The binder covers a patch on a DUF3303 domain-containing protein from Candidatus Lokiarchaeota, made up mainly of a helix, the loop that follows it and a nearby strand. The binder is an antibody Fv. All structures and gains or losses in binding described here are computed, and none has been checked by measurement.

Target sequence: MVKIMMVAKFPPHKLNELIKNYMSTDKPAYPDFLKKVEHWAAQVIDDKHKTYAVYECPDDKVLESMAALSKRFIYYASVEGYTFKMELLTEADAAIKYMLEK

Starting binder: VH: EVQLVQSGAEVKKPGESLKISCQAFGYTSILYRIEWIRQMPGQGLEWIGLILPVISYTNYNENFKGQATLSADKSSSTAYLQWSSLKASDTAMYFCARYEIDDLNDAIFVYWGQGTMVTVSS VL: DVVMTQTPLSLPVTPGEPASISCTSGQSLLMSNGISYLHWYLQKPGQSPKLLIYKTSNRASGVPDRFSGSGSGTDFTLKISRVEAEDVGVYFCSQFTFDSLTFGQGTKLEIK

In silico complex, binder last:
Amino acid sequence: MVKIMMVAKFPPHKLNELIKNYMSTDKPAYPDFLKKVEHWAAQVIDDKHKTYAVYECPDDKVLESMAALSKRFIYYASVEGYTFKMELLTEADAAIKYMLEK
Amino acid sequence: EVQLVQSGAEVKKPGESLKISCQAFGYTSILYRIEWIRQMPGQGLEWIGLILPVISYTNYNENFKGQATLSADKSSSTAYLQWSSLKASDTAMYFCARYEIDDLNDAIFVYWGQGTMVTVSS
Amino acid sequence: DVVMTQTPLSLPVTPGEPASISCTSGQSLLMSNGISYLHWYLQKPGQSPKLLIYKTSNRASGVPDRFSGSGSGTDFTLKISRVEAEDVGVYFCSQFTFDSLTFGQGTKLEIK
């Protein structure tokens, strides 16, 4: 299983518009193998809301999952001032092991 | 496991107002919509309108604008349908239905209340 | 304001035989994401409607696999492969978009 983190920021006054898009029947669909396993929000110092969502997918579905997430979050980015980034996550012990291999 | 419980049956006279409640019990999402539907005796289902409580968004069937008013109390997970100046033709079973969207797979969970019978007679 | 039309309105069926109900929308229900938000409900006498099929072909939890939905755009079908006595009631199709909900007239399924 592979984890993908989506980090998004948006202006507080755009919250209602974003929620409408989030609940819209027109938003891009996710494939059935993509699962959201964490969803968190934090207030950021630059008058923006920030969210973190962690998704999980099978190892052989990473590219398809990244494409689906990109489509969905680009749809949200139609809201002015909304930005996002995507990060592939490796389990920490596995990452350390690779870094130490010669 | 979400259960919707509506307020009890009411007998009204023409010209009176109505307020019926729909309260959710069990695990609930904060991102949901409440649909209100009525069914006149022996008839099909007729949409009244919807509310998205988290943002106070409402949309009404054009035929019921000015008559129906939808509201919600998020803290008690309760939605309300108000109806002004009832007519005998407003005699119907009134249903609430709660739609929740599973963010992960966009699955739709739908829960119906038991209905509230409203009889309007002189 | 999407008009939903069901046929037939009355459907007498012999137990064990198949049944088919048609639903036609006045405009395409196919959204840009490739999904048609067309749902099927069963209302048994004295009960609230219950969801059978959502988004054209997905069975709701606890719905037997003898129920299936198909279609796209404007034309949709609910099929029951083998009708049982417990399937009696009124079947409604509905369109479900963000801003509205409309229903077909209903199809009364009866055992003959």
């Amino acid at each position: 299983m592979v984890k993908i983190m989506m980090v998004a920021k948006f202006p507080p006054h755009k919250l209602n518009e974003l929620i409408k898009n989030y609940m819209s029947t027109d938003k891009p669909a996710y494939p059935d193998f993509l699962k959201k396993v964490e969803h968190w929000a934090a207030q950021v110092i630059d008058d923006k809301h920030k969210t973190y969502a962690v998704y999980e997918c099978p190892d052989d579905k990473v590219l398809e999952s990244m494409a689906a997430l990109s489509k969905r979050f680009i749809y949200y980015a139609s809201v002015e001032g909304y930005t996002f980034k995507m990060e592939l996550l490796t389990e920490a012990d596995a990452a350390i092991k690779y870094m130490l291999e010669k | 496991e979400v259960q919707l419980v509506q307020s009890g049956a009411e007998v009204k006279k023409p010209g009176e107002s109505l307020k019926i409640s729909c309260q959710a019990f069990g695990y609930t999402s904060i991102l949901y919509r409440i649909e209100w539907i009525r069914q006149m005796p022996g008839q099909g289902l007729e949409w009244i309108g919807l509310i998205l409580p988290v943002i106070s968004y409402t949309n009404y069937n054009e035929n019921f604008k000015g008559q129906a008013t939808l509201s919600a109390d998020k803290s008690s997970s309760t939605a309300y349908l108000q109806w002004s100046s009832l007519k005998a033709s407003d005699t119907a079973m009134y249903f609430c239905a709660r739609y929740e969207i599973d963010d992960l797979n966009d699955a739709i969970f739908v829960y119906w209340g038991q209905g509230t019978m409203v009889t309007v007679s002189s | 304001d999407v008009v939903m039309t069901q046929t037939p309105l009355s459907l007498p069926v012999t137990p064990g035989e198949p049944a088919s109900i048609s639903c036609t929308s006045g405009q395409s229900l196919l959204m840009s994401n490739g999904i048609s938000y067309l749902h099927w409900y069963l209302q048994k006498p004295g009960q609230s409607p219950k969801l059978l099929i959502y988004k054209t072909s997905n069975r709701a939890s606890g719905v037997p696999d003898r129920f299936s939905g198909s279609g796209s755009g404007t034309d949709f079908t609910l099929k029951i492969s083998r009708v049982e006595a417990e399937d009696v009631g009124v079947y409604f199709c509905s369109q479900f978009t963000f801003d509205s909900l409309t229903f077909g007239q209903g199809t009364k399924l009866e055992i003959k």

The prefixes H: and L: mark the binder's heavy and light chains, each numbered sequentially, and unprefixed residues belong to the target. Each candidate is compared with the reference, the best design up to that point.

## Candidate 1

L:S32G, in CDR-L1, removes a hydroxyl that hydrogen-bonds to D26. Predicted affinity is about unchanged, and the reference stays. Glycine only grazes D26, so this bond appears to contribute little.

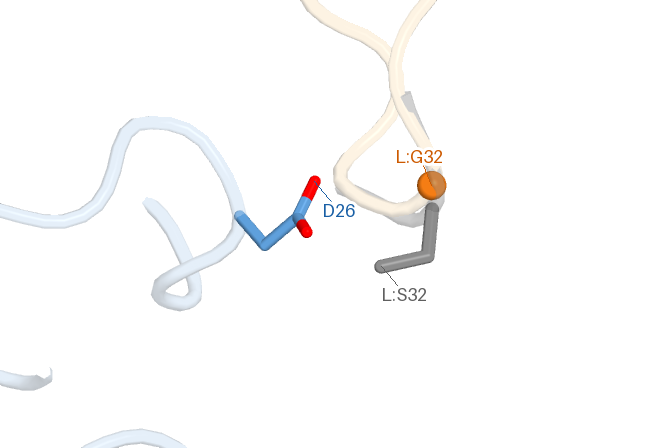
L:S32G beside D26, with the old side chain in gray, the new one in orange and the target in blue. Throughout, dashed lines are the polar contacts of just the one model drawn; the text follows the consensus of the predictions, so the two can differ.

## Candidate 2

H:L31Y replaces a CDR-H1 leucine lying against Y22 and M23, while L:L29V alters a CDR-L1 residue with no lasting target contact. The calculation favors the pair, which becomes the reference. Tyrosine keeps both contacts and reaches I19, while valine stays off the target. A broader ring plausibly suits this hydrophobic helix face, although neither replacement is tested alone.

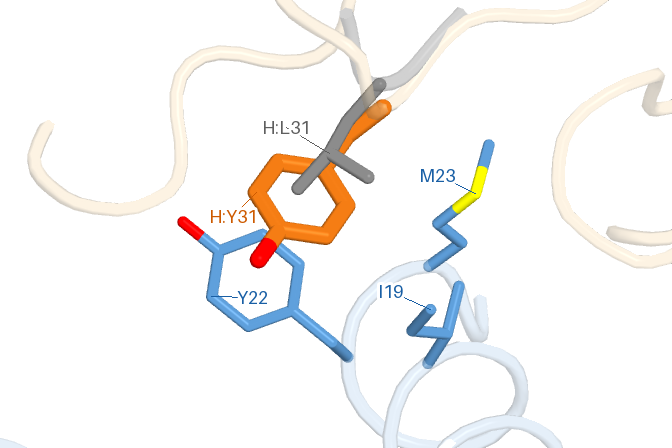
H:L31Y with I19, Y22 and M23.

## Candidate 3

H:L104F changes a CDR-H3 leucine that rests against K35 and K36. The result is a predicted gain, and the replacement is carried forward. Phenylalanine extends along K36, V37, E38 and H39, and H:D106 now meets Y30. The flat ring probably covers the strand more fully than branched leucine can.

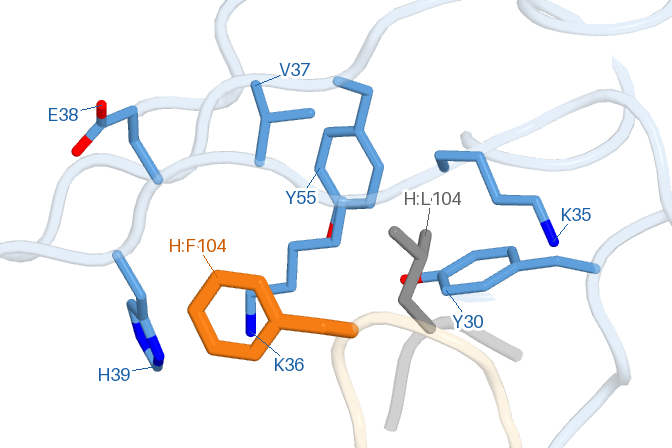
H:L104F with Y30, the stretch from K35 to H39, and Y55.

## Candidate 4

H:N105S shortens a CDR-H3 residue that brushes K35, and L:F96Y adds a hydroxyl to the CDR-L3 ring against T25. The calculation shows no clear preference, so neither is kept. Serine makes no persistent contact and tyrosine still meets T25. A new salt bridge from H:D106 to K27 brings no evident net benefit.

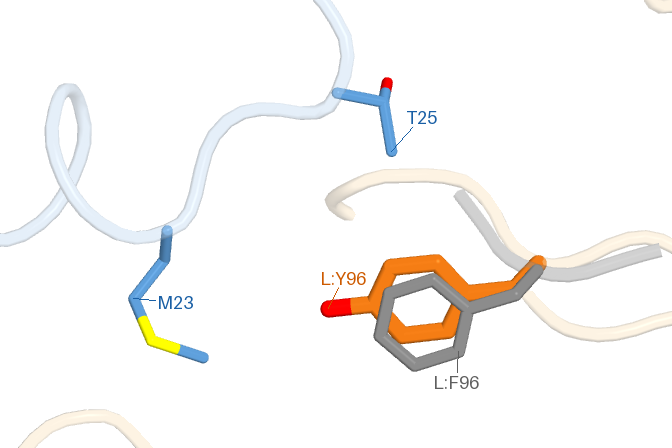
L:F96Y near M23 and T25.

## Candidate 5

H:Y31K replaces the ring against Y22 and M23, and H:I55V trims a CDR-H2 residue touching N16, I19 and K20. This candidate is predicted to bind worse and is dropped. Lysine retains the tyrosine's partners, but valine no longer reaches K20, and L:F98 loses K20 and M23. Thinner nonpolar coverage of the helix is a likely cause.

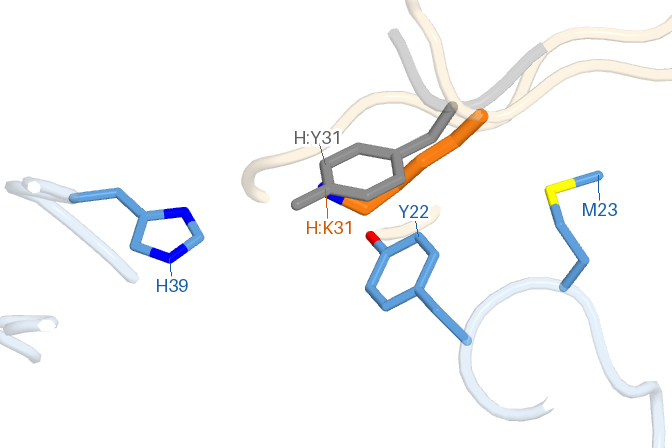
H:Y31K with Y22, M23 and H39.

## Candidate 6

H:Y31L restores leucine beside Y22 and M23, H:F104K replaces the ring along K36 to H39, and L:M31K changes a CDR-L1 methionine touching T25. Predicted affinity holds roughly level, and the reference stands. H:K104 makes only a backbone hydrogen bond with K36, while L:K31 keeps T25 and forms a salt bridge with D26. These polar contacts may offset the lost packing, so the two rings are not indispensable in every setting.

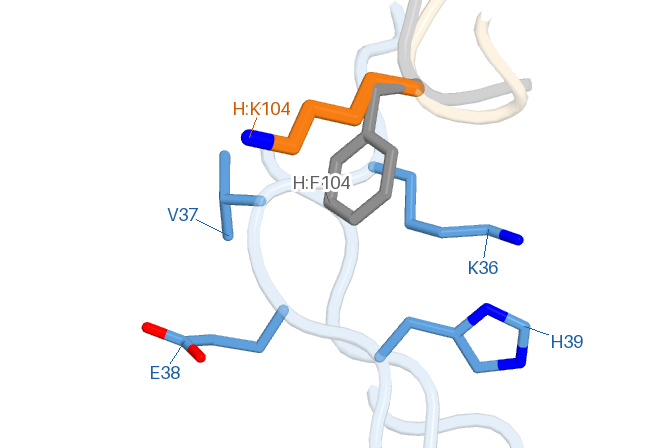
H:F104K beside K36, V37, E38 and H39.

## Candidate 7

H:Y31D puts an acid in place of the ring at Y22 and M23, H:R33G removes a CDR-H1 side chain that skims M23, and H:F104M replaces the ring on the strand. A large predicted loss follows, and all are discarded. The binder adopts a different pose: aspartate hydrogen-bonds to Y22 and H39 and pairs with K36, methionine lies at A29, and glycine has no stable partner. Removing so much bulk may undermine the original fit, but no single replacement can be blamed.

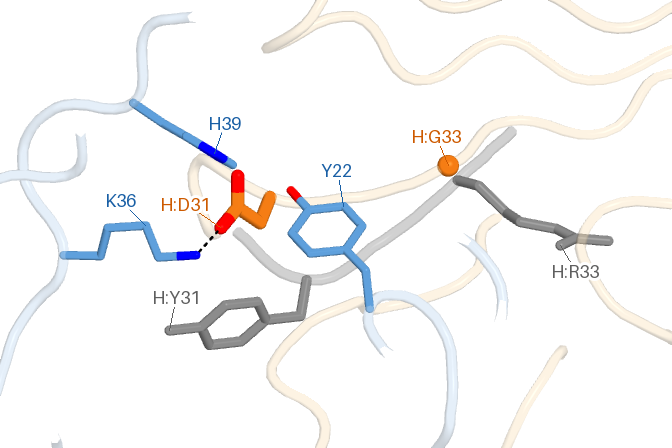
H:Y31D and H:R33G with Y22, K36 and H39, the old binder superimposed on the new pose.

## Candidate 8

H:Y57T replaces a CDR-H2 ring in slight contact with K20, H:F104V shrinks the residue along the strand, and L:S32D replaces the serine bonded to D26. The calculation strongly disfavors the set, leaving the reference in place. Threonine falls out of contact, valine reaches only K36, and aspartate loses the hydrogen bonds to D26. Reduced strand coverage and repulsion between neighboring acids could both contribute.

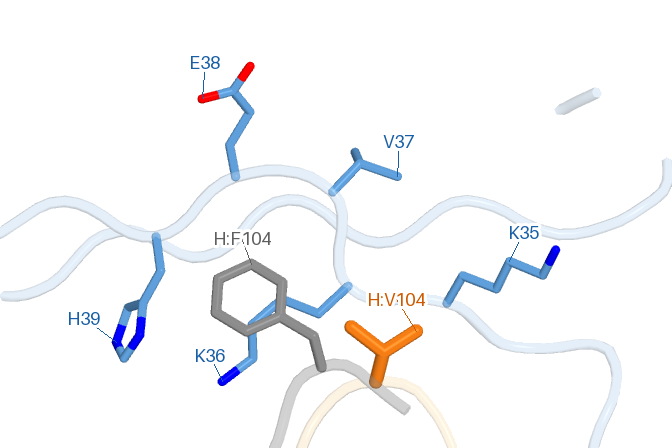
H:F104V along the stretch from K35 to H39.

## Candidate 9

H:D102G removes a CDR-H3 side chain with no regular target partner. Predicted binding changes little, and the replacement is not retained. Glycine grazes Y22, and the adjacent H:D103 gains a backbone hydrogen bond to Y22 while losing salt bridges to K27 and R72. The loop seems able to exchange polar contacts at little cost.

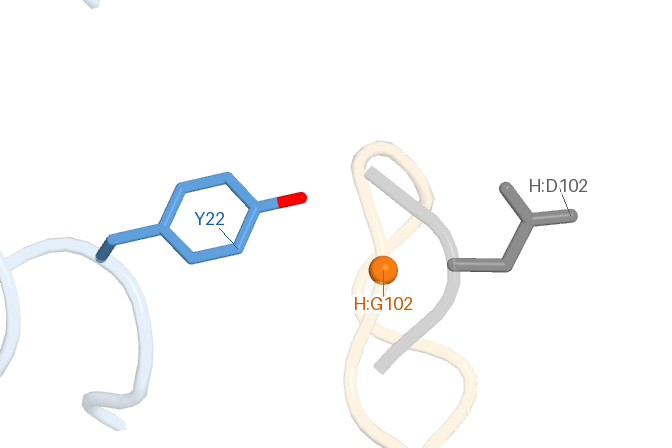
H:D102G near Y22.

## Candidate 10

L:M31S puts a small polar residue in place of the methionine against T25. The calculation is essentially indifferent, and methionine stays. Serine hydrogen-bonds to D26 and the backbone of T25, suggesting that this loop accepts polar bonding about as readily as nonpolar contact.

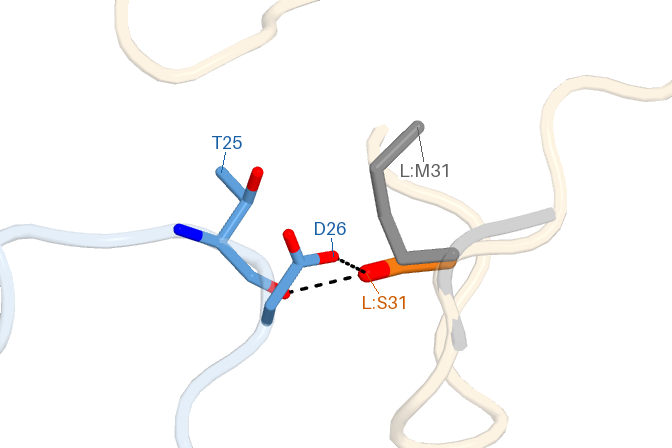
L:M31S with T25 and D26.

## Candidate 11

H:D103Y and H:D106Q neutralize two CDR-H3 acids. The first forms salt bridges with K27, K36 and R72; the second pairs with R72, lies against Y30 and hydrogen-bonds to its backbone. Predicted affinity decreases, and the pair is set aside. Tyrosine leans on Y22 and K36, glutamine disengages, and H:F104 loses V37, E38 and H39. Losing both charges beside a basic patch, along with strand packing, probably accounts for the decline.

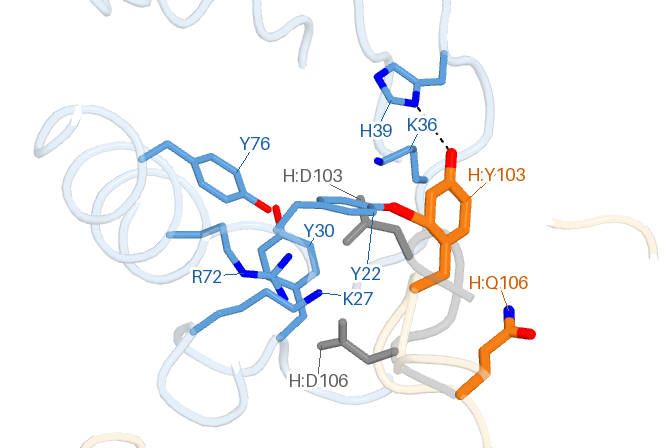
H:D103Y and H:D106Q among Y22, K27, Y30, K36, H39, R72 and Y76.

## Candidate 12

H:F104I replaces the ring on the strand, and L:F98N the CDR-L3 ring against K20 and M23. L:N33Y replaces a CDR-L1 asparagine that touches D26 and K27 and hydrogen-bonds to the backbone of T25 and K27. The combination gives a predicted loss and is not adopted. Isoleucine merely brushes K35 and K36, L:N98 grazes D26, and tyrosine lies at P31 and A68. Contacts with helix, loop and strand all diminish, which a new salt bridge from L:D99 to K20 apparently cannot offset.

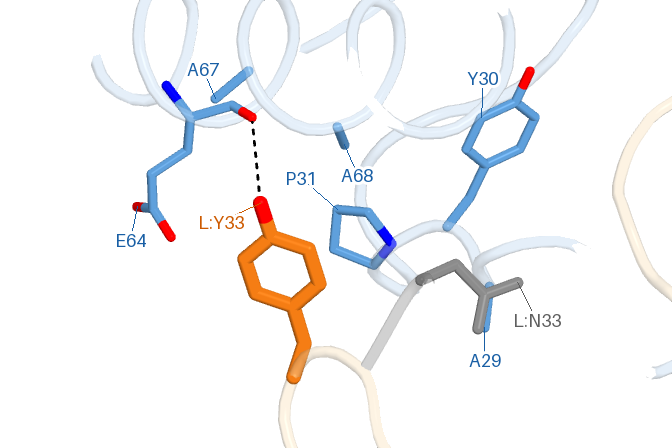
L:N33Y with A29, Y30, P31, E64, A67 and A68, the old binder overlaid on the new pose.

## Candidate 13

H:Y32K changes a CDR-H1 residue at the fringe of M23, and H:D106M removes the acid engaging Y30 and R72. The candidate is predicted to bind about as well as the reference, which remains. Lysine stays marginal and methionine only skims S24. H:F104 loses part of the strand, but H:Y31 and H:V54 gain I19, perhaps in compensation. The acid at H:106 thus appears replaceable here.

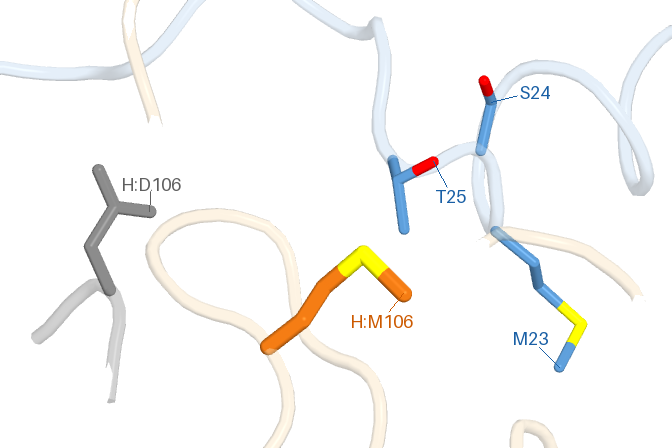
H:D106M with M23, S24 and T25, the old binder placed on the new pose.

## Candidate 14

H:D103N neutralizes the acid paired with K27, K36 and R72. It comes with H:N105T, at the residue brushing K35, and L:F96Y, at the ring against T25. Predicted affinity increases, and this becomes the reference. H:N103 makes a backbone hydrogen bond with K36 and also bonds to H39, while H:D106 picks up K27. Threonine has no sustained contact and tyrosine keeps T25. Directed hydrogen bonds to the strand may be worth more than exposed salt bridges, though the three replacements share the credit.

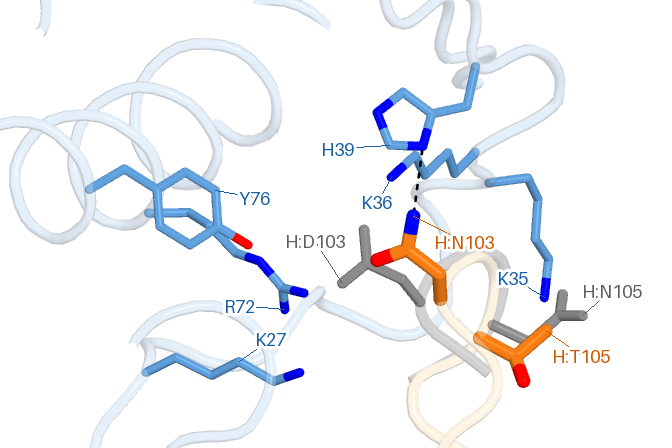
H:D103N and H:N105T with K27, K35, K36, H39, R72 and Y76.

## Candidate 15

H:N103D restores the acid at the position bonded to K36 and H39, and L:Y96F removes the hydroxyl from the ring at T25. The calculation disfavors this pair, and the reference is kept. Aspartate trades the strand hydrogen bonds for a salt bridge with K36, while phenylalanine still meets T25. Since H:T105 remains, it cannot alone explain the preceding predicted gain. L:F96Y gave no clear gain alongside H:N105S, so asparagine is the likelier contributor, although it is never isolated.

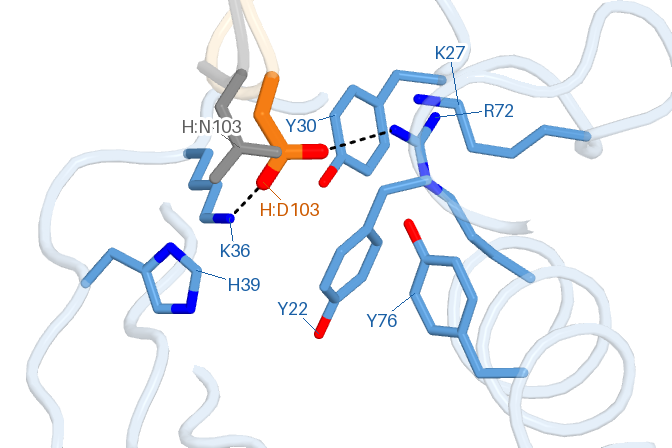
H:N103D among Y22, K27, Y30, K36, H39, R72 and Y76.

## The resulting design

The best design is candidate 14, carrying H:L31Y, H:D103N, H:L104F, H:N105T, L:L29V and L:F96Y. It is predicted to bind far better than the starting binder, with moderate confidence in the modelled interface.

Final binder: VH: EVQLVQSGAEVKKPGESLKISCQAFGYTSIYYRIEWIRQMPGQGLEWIGLILPVISYTNYNENFKGQATLSADKSSSTAYLQWSSLKASDTAMYFCARYEIDNFTDAIFVYWGQGTMVTVSS VL: DVVMTQTPLSLPVTPGEPASISCTSGQSVLMSNGISYLHWYLQKPGQSPKLLIYKTSNRASGVPDRFSGSGSGTDFTLKISRVEAEDVGVYFCSQYTFDSLTFGQGTKLEIK

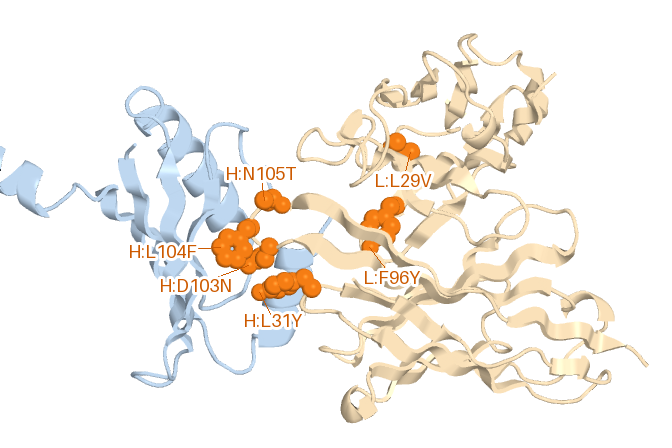
The final complex, with the target in pale blue, the binder in pale orange and side chains that differ from the start as orange spheres.

## What the target asks of a binder

On the helix from N16 to M23, the predictions favor substantial nonpolar side chains, supplied by H:Y31, H:L52, H:I55, H:Y57, H:I101 and L:F98. On the strand from K36 to H39, they favor an aromatic ring at H:104, the only replacement to give a predicted gain by itself, and probably a neutral amide at H:103. H:D106 complements K27 and R72, although its charge can be traded for other contacts.

The loop from T25 to A29 is held by hydrogen bonds from L:N33 and L:Y37 and by packing from L:I35 and L:Y96. Nearby, L:31 tolerates serine and L:32 glycine.

The predictions caution against thinning the helix contacts, placing smaller aliphatic residues at H:104, putting an acid beside D26, and removing both acids at H:103 and H:106 together. Each warning comes from combined replacements, so it is firmer for the combination than for any one residue.